# A minibinder against a Neobacillus oxidoreductase

The target was an NAD(P)-dependent oxidoreductase from Neobacillus, possibly a single domain of the protein. Its site combined helices and loops, with nonpolar side chains lying among acidic and basic ones. The 94-residue binder met it mainly through three strands and their connecting loops.

Target sequence: MDKAIIIGVYNFVSFQLCQTLLNKGIEVKGIQIDSQTNLFLEEKRLEIGRNANFIEESLPHLNKADGGEKSGKQPLILSVYDLYMQRHEKIIEDKTVLNEIVHYLEQNKNSTNLVIIAPIQFLIDNRSFITPFLARTRDLEMNIQMIYLPTIFGPWQPPIFMFQQAIASSYHEANITPSDREWTEDALFAADAAETMYEIIETGNPGSYLLESGKKGYWEQCAAYFDKNIKASEQRISVPMDREITRVKAKFLTPISEAVTLQKEHMKLLNNTNF

Starting binder: MEDKTKLEIFVLPMKYKGKYMLYVQLTKEDEDGPISFEMLGELKEDDDGVSIDFEEIFEEFISEAKKNMGLDDKESKKKIKEILKKLIEEVLEN

In silico complex, binder last:
């Protein structure tokens, strides 16, 4: 792929994937949704704003033609994972937002693959807030890639995640508040997940993909590097095996100590002052 | 009419740009699902430790709740104030 469109580009996983694509020399049109609150937005803009391959657009500009010829398919990437984890589901349920995205897909169905990054929880619970969106895209007969993620951690991780709470706290002892939406059966470092997602997206092959660390107890192993008081859910949950799902093990697992150090150093950078 | 509406507040004290900050996420959830917004409020630091101007943070938070969620009714503002005050007091006691 030479160009990609990322909806909600400054969300956590979306931003990690955006950086990975830009680092590979791929052009990225990042769509900012005005109604979406984005912690650290200005810092993220500074991080990628120097890259000549990056263009930020607002949602109303998604459907404005620039007159360029397309030499290949351009994935449109929507991170439902980010919406779910931040409890921002109503953003995609907004009819104006939904209609702009679907209109783009209608006009570009032969030149665009739809990529949906989803929480692994959608494989457990058959109800999904994106069901109306998916129904409209099914009528278009598009190629769709569904990419299911476990807990993602790394630089820019939102504070609602337990790993980030452990780092971001200003106290000697962090008070960790579990979220009922956090997956504690597996984890992936953001850069490792983004690299694996890039490889899936590059194939263009439609289907459902579940990203895995391939390591038993990997969430607990990662958690131990952040804080000894971080605990997995007591109830163990497994993904049903009766679905047509391709399990994809990350080719690289950044050593946990290095991944945790990178996330801690990033938080120190954000905490830096002009003393 | 609002019996089915649930308001939740998550708070986390953190350091950001050399200042003590309070990260806050407000979630409004009804039968149609959740909507949230996030903000950072500054905690004041002086010679005796960290303190907070609760009314200043509350007014800023209510302004953002109105802007981002349309929360402007008197009962919702009261609930938010009570929850936020309790959570901030718990944070400062540690």
């Amino acid at each position: 792929m030479d160009k990609a469109i990322i909806i909600g580009v400054y969300n956590f996983v979306s931003f990690q994937l955006c950086q990975t694509l830009l680092n590979k020399g791929i052009e990225v049109k990042g769509i900012q949704i005005d109604s979406q609150t984005n912690l650290f937005l200005e810092e993220k803009r500074l991080e990628i704003g120097r890259n000549a391959n990056f263009i930020e657009e607002s949602l109303p500009h998604l459907n404005k033609a620039d007159g360029g010829e397309k030499s290949g398919k351009q994935p449109l990437i929507l991170s439902v994972y980010d919406l779910y984890m931040q409890r921002h589901e109503k953003i995609i349920e907004d009819k104006t937002v939904l209609n702009e995205i679907v209109h783009y897909l209608e006009q570009n169905k032969n030149s665009t693959n739809l990529v949906i990054i989803a929480p692994i929880q959608f494989l457990i619970d058959n109800r999904s807030f994106i069901t109306p969106f998916l129904a409209r895209t099914r009528d278009l007969e598009m190629n769709i890639q569904m990419i299911y993620l476990p807990t993602i951690f790394g630089p820019w991780q939102p504070p609602i995640f337990m790993f980030q709470q452990a780092i971001a706290s200003s106290y000697h002892e962090a008070n960790i508040t579990p979220s009922d939406r956090e997956w504690t059966e597996d984890a992936l470092f953001a850069a490792d997940a983004a690299e694996t997602m890039y490889e899936i997206i590059e194939t263009g092959n439609p289907g459902s993909y579940l990203l895995e660390s391939g390591k038993k107890g990997y969430w607990e192993q990662c958690a131990a590097y952040f804080d000894k008081n971080i605990k997995a859910s007591e109830q163990r949950i497994s993904v049903p095996m009766d679905r047509e799902i391709t399990r994809v093990k990350a080719k690289f697992l950044t050593p946990i100590s290095e991944a945790v150090t990178l996330q801690k150093e990033h938080m120190k950078l954000l905490n830096n002052t002009n003393f | 009419m609002e019996d089915k509406t649930k308001l939740e507040i998550f708070v986390l004290p953190m350091k950001y740009k050399g200042k003590y900050m309070l990260y806050v996420q407000l979630t409004k959830e009804d039968e149609d699902g959740p909507i949230s917004f996030e903000m950072l409020g500054e905690l004041k630091e002086d010679d005796d430790g960290v303190s907070i101007d609760f009314e200043e943070i509350f007014e800023e938070f209510i302004s953002e709740a109105k802007k981002n969620m349309g929360l402007d009714d008197k009962e919702s503002k009261k609930k938010i104030k009570e929850i936020l005050k309790k959570l901030i007091e718990e944070v400062l006691e540690n």

All structures and outcomes here were computed, and none was measured experimentally. Each variant was made from the working design, the best so far, and compared with it. Mutated residues always belong to the binder.

## The third strand

Carrying threonine in place of Pro34 and glutamine in place of Glu38, the binder formed a stronger predicted interaction than the starting design. Proline had rested against target Arg87 and Glu89. Threonine kept the Arg87 contact and made backbone hydrogen bonds with target Glu89 and Lys90, plausibly helped by the backbone NH that proline lacks. Gln38 gave up a hydrogen bond to target His88. Neither mutation was tested alone, and both entered the working design.

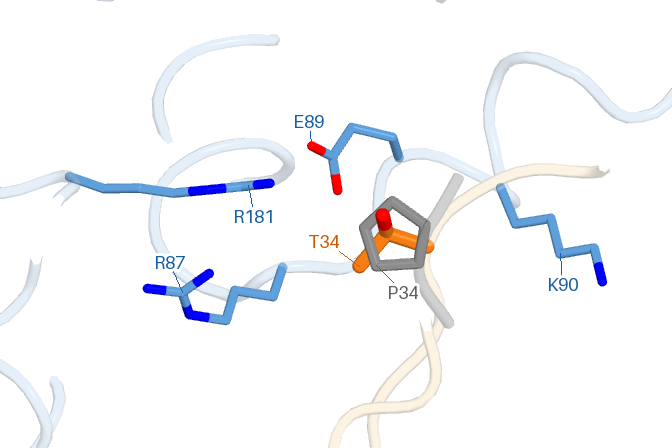
Threonine in place of Pro34 near target Arg87, Glu89, Lys90 and Arg181, with the old side chain gray, the new one orange and target residues blue. Each close-up shows one of several predicted models, with close polar atoms joined by dashes; the text counts only contacts that most of the models share.

With aspartate in place of Ile35 and tryptophan in place of Ser36, binding would probably be severely compromised. Asp35 kept contact with target Lys90 but lost His88. Tryptophan lay against target Arg87 and His88 and hydrogen-bonded to the latter, but serine's bonds to the Gln86 and Arg87 backbone disappeared. The bulky ring may have disturbed the close approach of the two backbones.

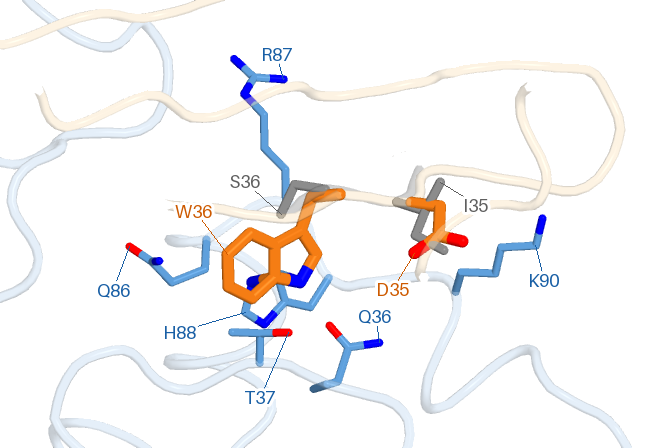
Tryptophan in place of Ser36 and aspartate in place of Ile35, with target Gln86, Arg87, His88 and Lys90.

## Across the sheet and its loops

The variant with asparagine in place of Pro13 and tyrosine in place of Asp32 performed worse in prediction. Asn13 exchanged proline's packing on target His172 and Ala174 for contact with Tyr171 and a hydrogen bond to Ser169. Position 32 only grazed the target either way, so losing proline's fit or rigidity seemed the likelier cause.

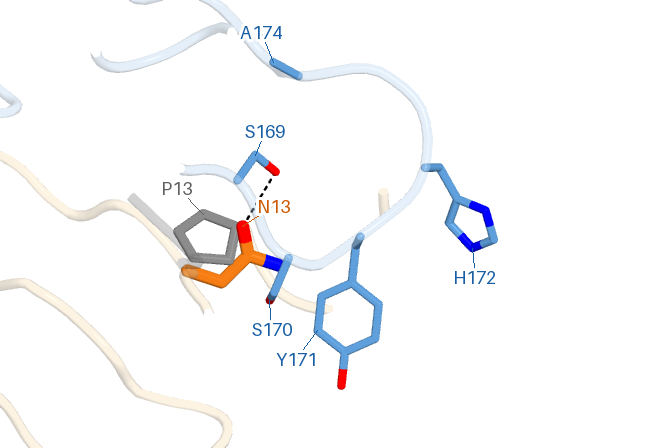
Asparagine in place of Pro13, beside target Ser169 to His172 and Ala174.

Introducing isoleucine in place of Thr27 and phenylalanine in place of Leu40 sharply decreased predicted affinity. Position 27 still met target Arg87, and position 40 still met target Leu39. Both side chains grew without finding new partners, but the contacts did not explain the loss.

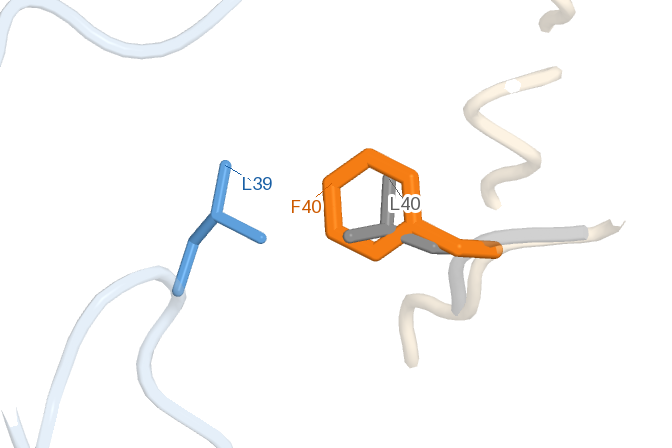
Phenylalanine in place of Leu40, next to target Leu39.

Carrying asparagine in place of Gly18 and glutamate in place of Thr27, the binder formed a much weaker modelled interaction. Asn18 added a hydrogen bond to target Asn274 but retained only one of glycine's two to Asn271, while Glu27 formed a salt bridge with target Arg87. The binder's first strand lost packing on target Ile160, Ala168 and Ala174, perhaps because the adjoining turn needed glycine's flexibility.

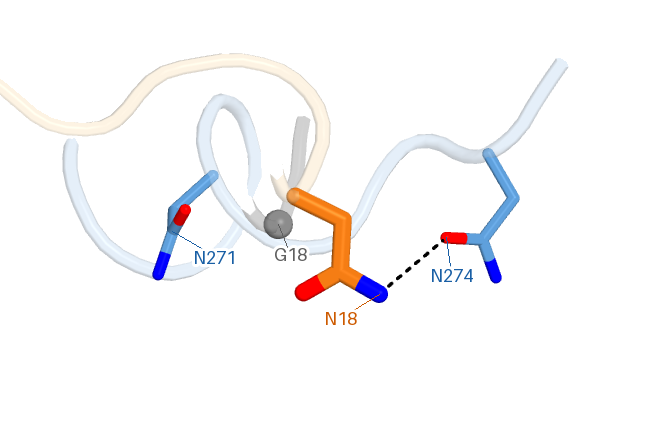
Asparagine in place of Gly18, with target Asn271 and Asn274.

With leucine in place of Val50 and leucine in place of Phe61, binding would probably be improved. Valine had made no steady contact, whereas the longer Leu50 reached target His172. Position 61 stayed off the interface, though it could have acted through the binder's fold. Both mutations were carried forward.

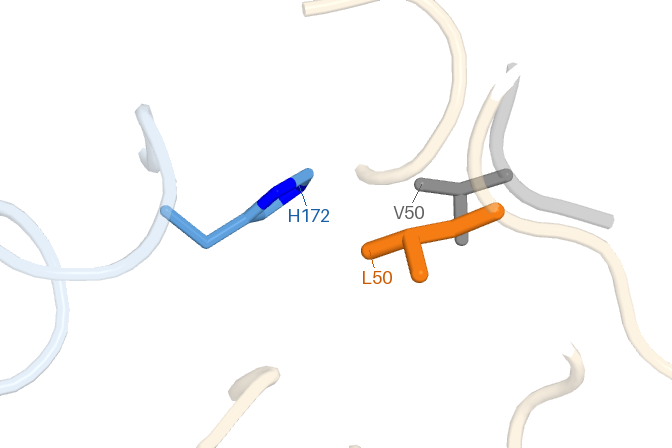
Leucine in place of Val50, near target His172.

The variant with methionine in place of Phe10 and proline in place of Lys15 performed far worse in prediction. Phenylalanine had covered target Pro159, Ile160 and Gln165, while methionine reached only Ile160. Pro15 added target Ala168, Tyr171 and Met267 to lysine's Asn271 contact, but binder Lys17 lost its salt bridge to target Glu43. Either the lost aromatic ring or a proline-distorted strand could have been responsible.

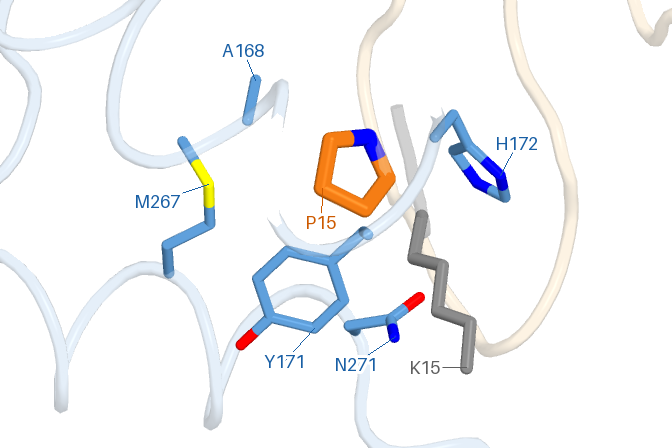
Proline in place of Lys15, among target Ala168, Tyr171, His172, Met267 and Asn271.

Introducing valine in place of Tyr23 and glycine in place of Asp32 left predicted affinity about unchanged, and neither was kept. Valine touched target Leu39 and Pro159 as tyrosine had, suggesting that a smaller nonpolar group sufficed. Position 32 remained peripheral.

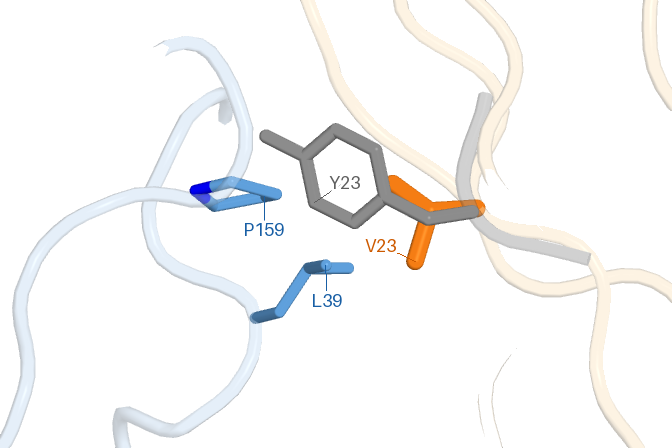
Valine in place of Tyr23, with target Leu39 and Pro159.

Carrying leucine in place of Ile35 and arginine in place of Phe37, the binder formed a far weaker predicted interaction. Ile35 had packed against target His88 and Lys90, and Phe37 against target Thr37. The variant could not be placed reliably, so its contacts were unknown. Replacing an aromatic strand residue with a charged one was the more drastic change and may have unsettled the binder.

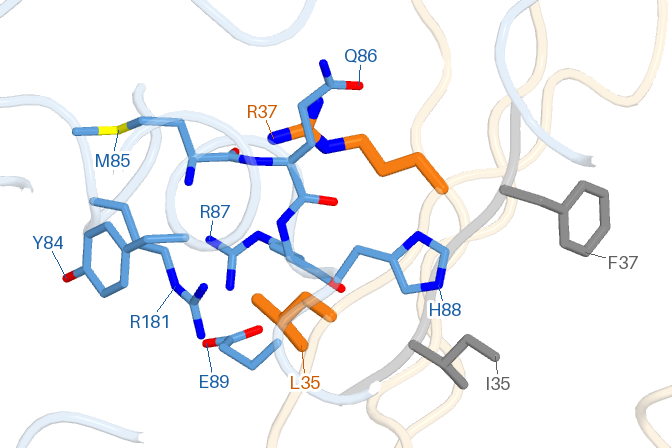
Arginine in place of Phe37 and leucine in place of Ile35, overlaid on the earlier design's pose near target Tyr84 to Glu89 and Arg181.

With alanine in place of Phe10 and methionine in place of Leu50, binding would probably be badly compromised. Alanine lost all of the ring's contacts, and methionine no longer held target His172. This second large loss involving Phe10 suggested that the ring was an anchor, although neither variant isolated it.

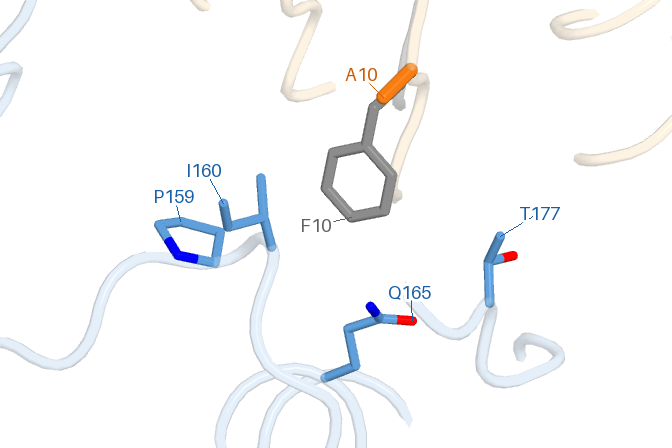
Alanine in place of Phe10, facing target Pro159, Ile160, Gln165 and Thr177.

The variant with tyrosine in place of Lys19 and lysine in place of Gln38 performed far worse in prediction. Lys19 had only brushed target Asn271, and Gln38 had lain against target Leu39. No dependable pose emerged, leaving the cause unresolved.

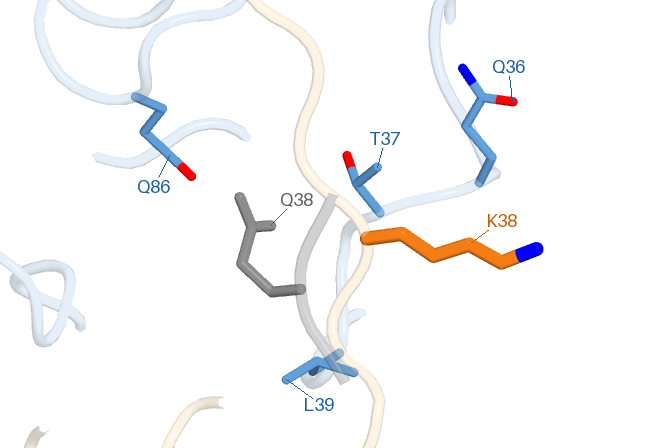
Lysine in place of Gln38, overlaid on the earlier design's pose beside target Gln36, Thr37, Leu39 and Gln86.

Introducing phenylalanine in place of Tyr23 and aspartate in place of Asn94 left predicted affinity essentially unchanged, and neither was adopted. Phenylalanine preserved the contacts with target Leu39 and Pro159, again suggesting that the hydroxyl was dispensable. The terminal residue hardly met the target in either form.

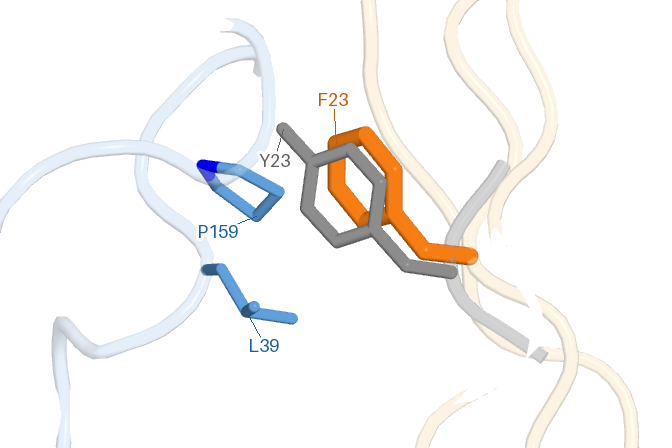
Phenylalanine in place of Tyr23, against target Leu39 and Pro159.

## The first turn and the rim

Carrying arginine in place of Lys17 and aspartate in place of Ile35, the binder formed a stronger predicted interaction. Lysine had formed a salt bridge with target Glu43 alone. Arginine, whose broad guanidinium group suits neighbouring carboxylates, engaged both Glu42 and Glu43 and packed on target Phe275, although a backbone bond to Asn271 was lost. Asp35 again kept only target Lys90. Its tolerance here pointed to Trp36 as the likelier cause of that earlier loss. Both mutations joined the working design.

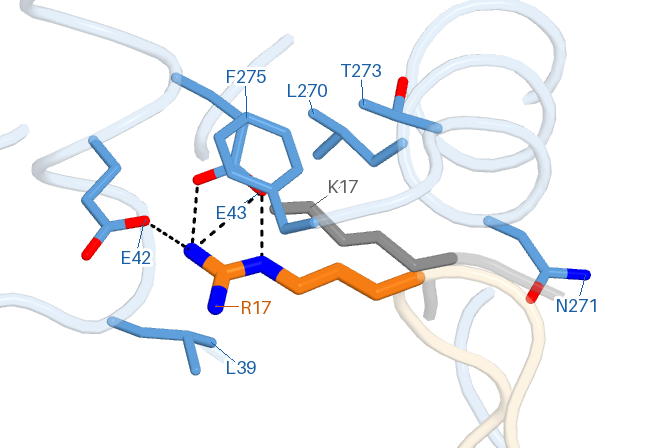
Arginine in place of Lys17, with target residues including Glu42, Glu43, Leu270 and Phe275.

With valine in place of Thr27 and lysine in place of Asn68, binding would probably be little affected. Valine, similar to threonine in shape, kept the contact with target Arg87. Lys68 gained a hydrogen bond to target Gln36 without evident benefit, and the pair was not retained.

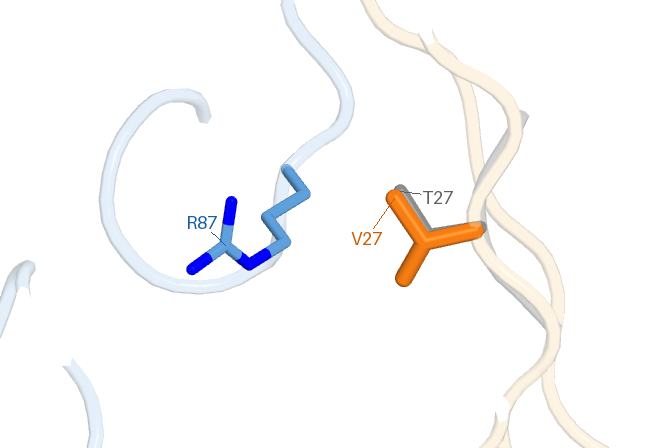
Valine in place of Thr27, beside target Arg87.

The variant with arginine in place of Gly33 and lysine in place of Leu50 performed worse in prediction. Arginine turned a glancing contact with target Glu93 into a salt bridge. However, Lys50 lost leucine's packing, by then on target Tyr171, and binder Thr34 lost its backbone bond to target Glu89. An exposed ion pair may have been poor compensation.

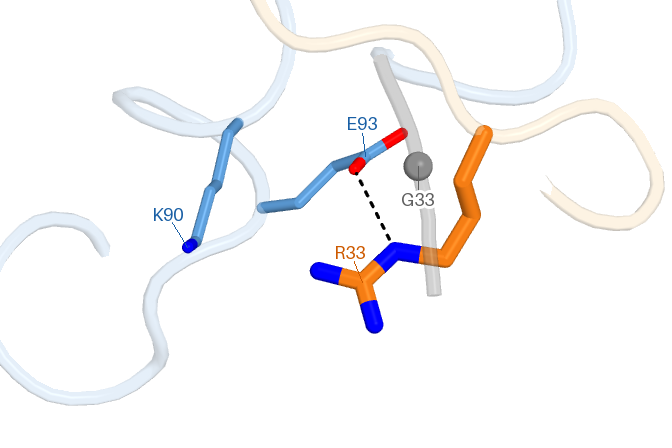
Arginine in place of Gly33, near target Lys90 and Glu93.

Introducing proline in place of Lys15 and valine in place of Thr27 greatly decreased predicted affinity. Val27 still touched target Arg87 and had been tolerated before, which implicated proline. Pro15 gained packing on target Tyr171 and Met267 but lost lysine's backbone hydrogen bond to Ser170, consistent with its lack of a backbone NH.

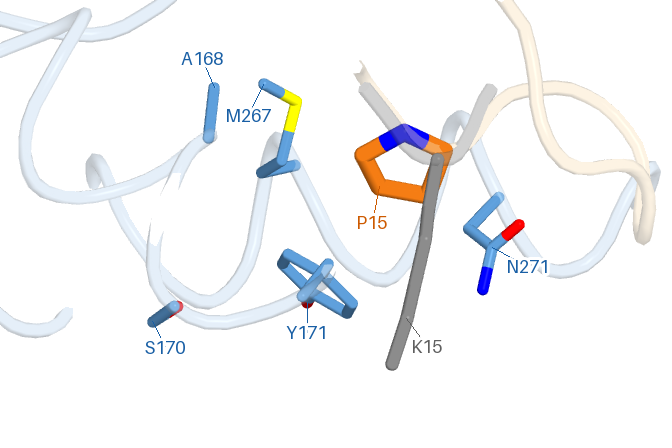
Proline in place of Lys15, with target Ala168, Ser170, Tyr171, Met267 and Asn271.

Carrying glutamate in place of Asp48 and lysine in place of Asn68, the binder formed a predicted interaction that roughly matched the working design's. Position 48 made no steady contact in either form, and Lys68 merely grazed target Thr37. Neither was kept.

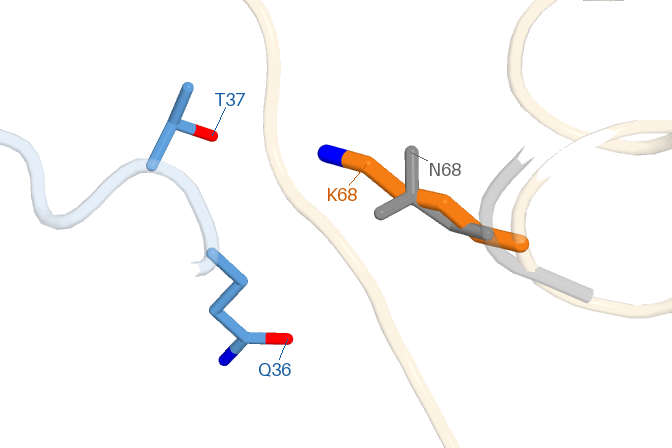
Lysine in place of Asn68, near target Gln36 and Thr37.

## The whole interface

The best design combined Arg17, Thr34, Asp35, Gln38, Leu50 and Leu61. It had a confidently modelled interface and was predicted to bind far better than the starting binder.

Final binder: MEDKTKLEIFVLPMKYRGKYMLYVQLTKEDEDGTDSFQMLGELKEDDDGLSIDFEEIFEELISEAKKNMGLDDKESKKKIKEILKKLIEEVLEN

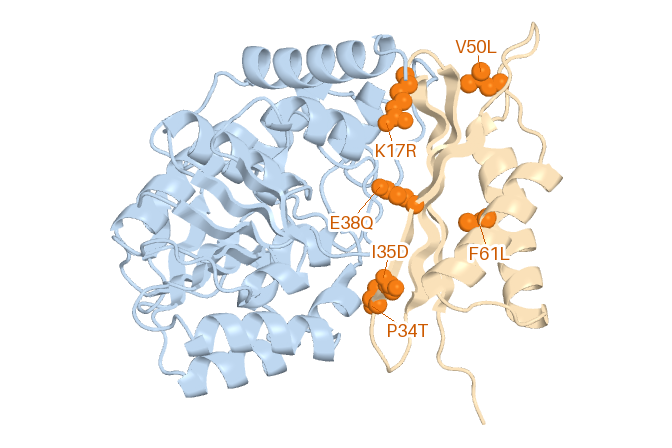
The final complex, with the target pale blue, the binder pale orange and side chains that differ from the start as orange spheres.

Because mutations came in pairs, preferences at single positions remained inferences. Along the first strand and turn, the predictions favored aromatic Phe10 over target Pro159 and Ile160, proline at 13, a backbone NH at 15 near target Ser170, arginine at 17 facing target Glu42 and Glu43, and glycine at 18. Binder Tyr16, never varied, contacted target Leu39, Phe40, Glu43 and Leu270.

Elsewhere they favored threonine at 34 and a small serine at 36, hydrogen-bonding along target Gln86 to Lys90, and leucine at 50 near target Tyr171 and His172. Position 23 accepted valine or either aromatic residue tried, while position 27 accepted threonine or valine.

The changes to avoid, on these predictions, were proline at 15, a smaller residue at 10 and bulk at 36. Larger residues at 27 or 40, arginine at 37, tyrosine at 19, lysine at 38 and replacements for Leu50 were also suspect. New polar contacts at the rim offered little predicted benefit when existing packing or backbone bonds were lost alongside them.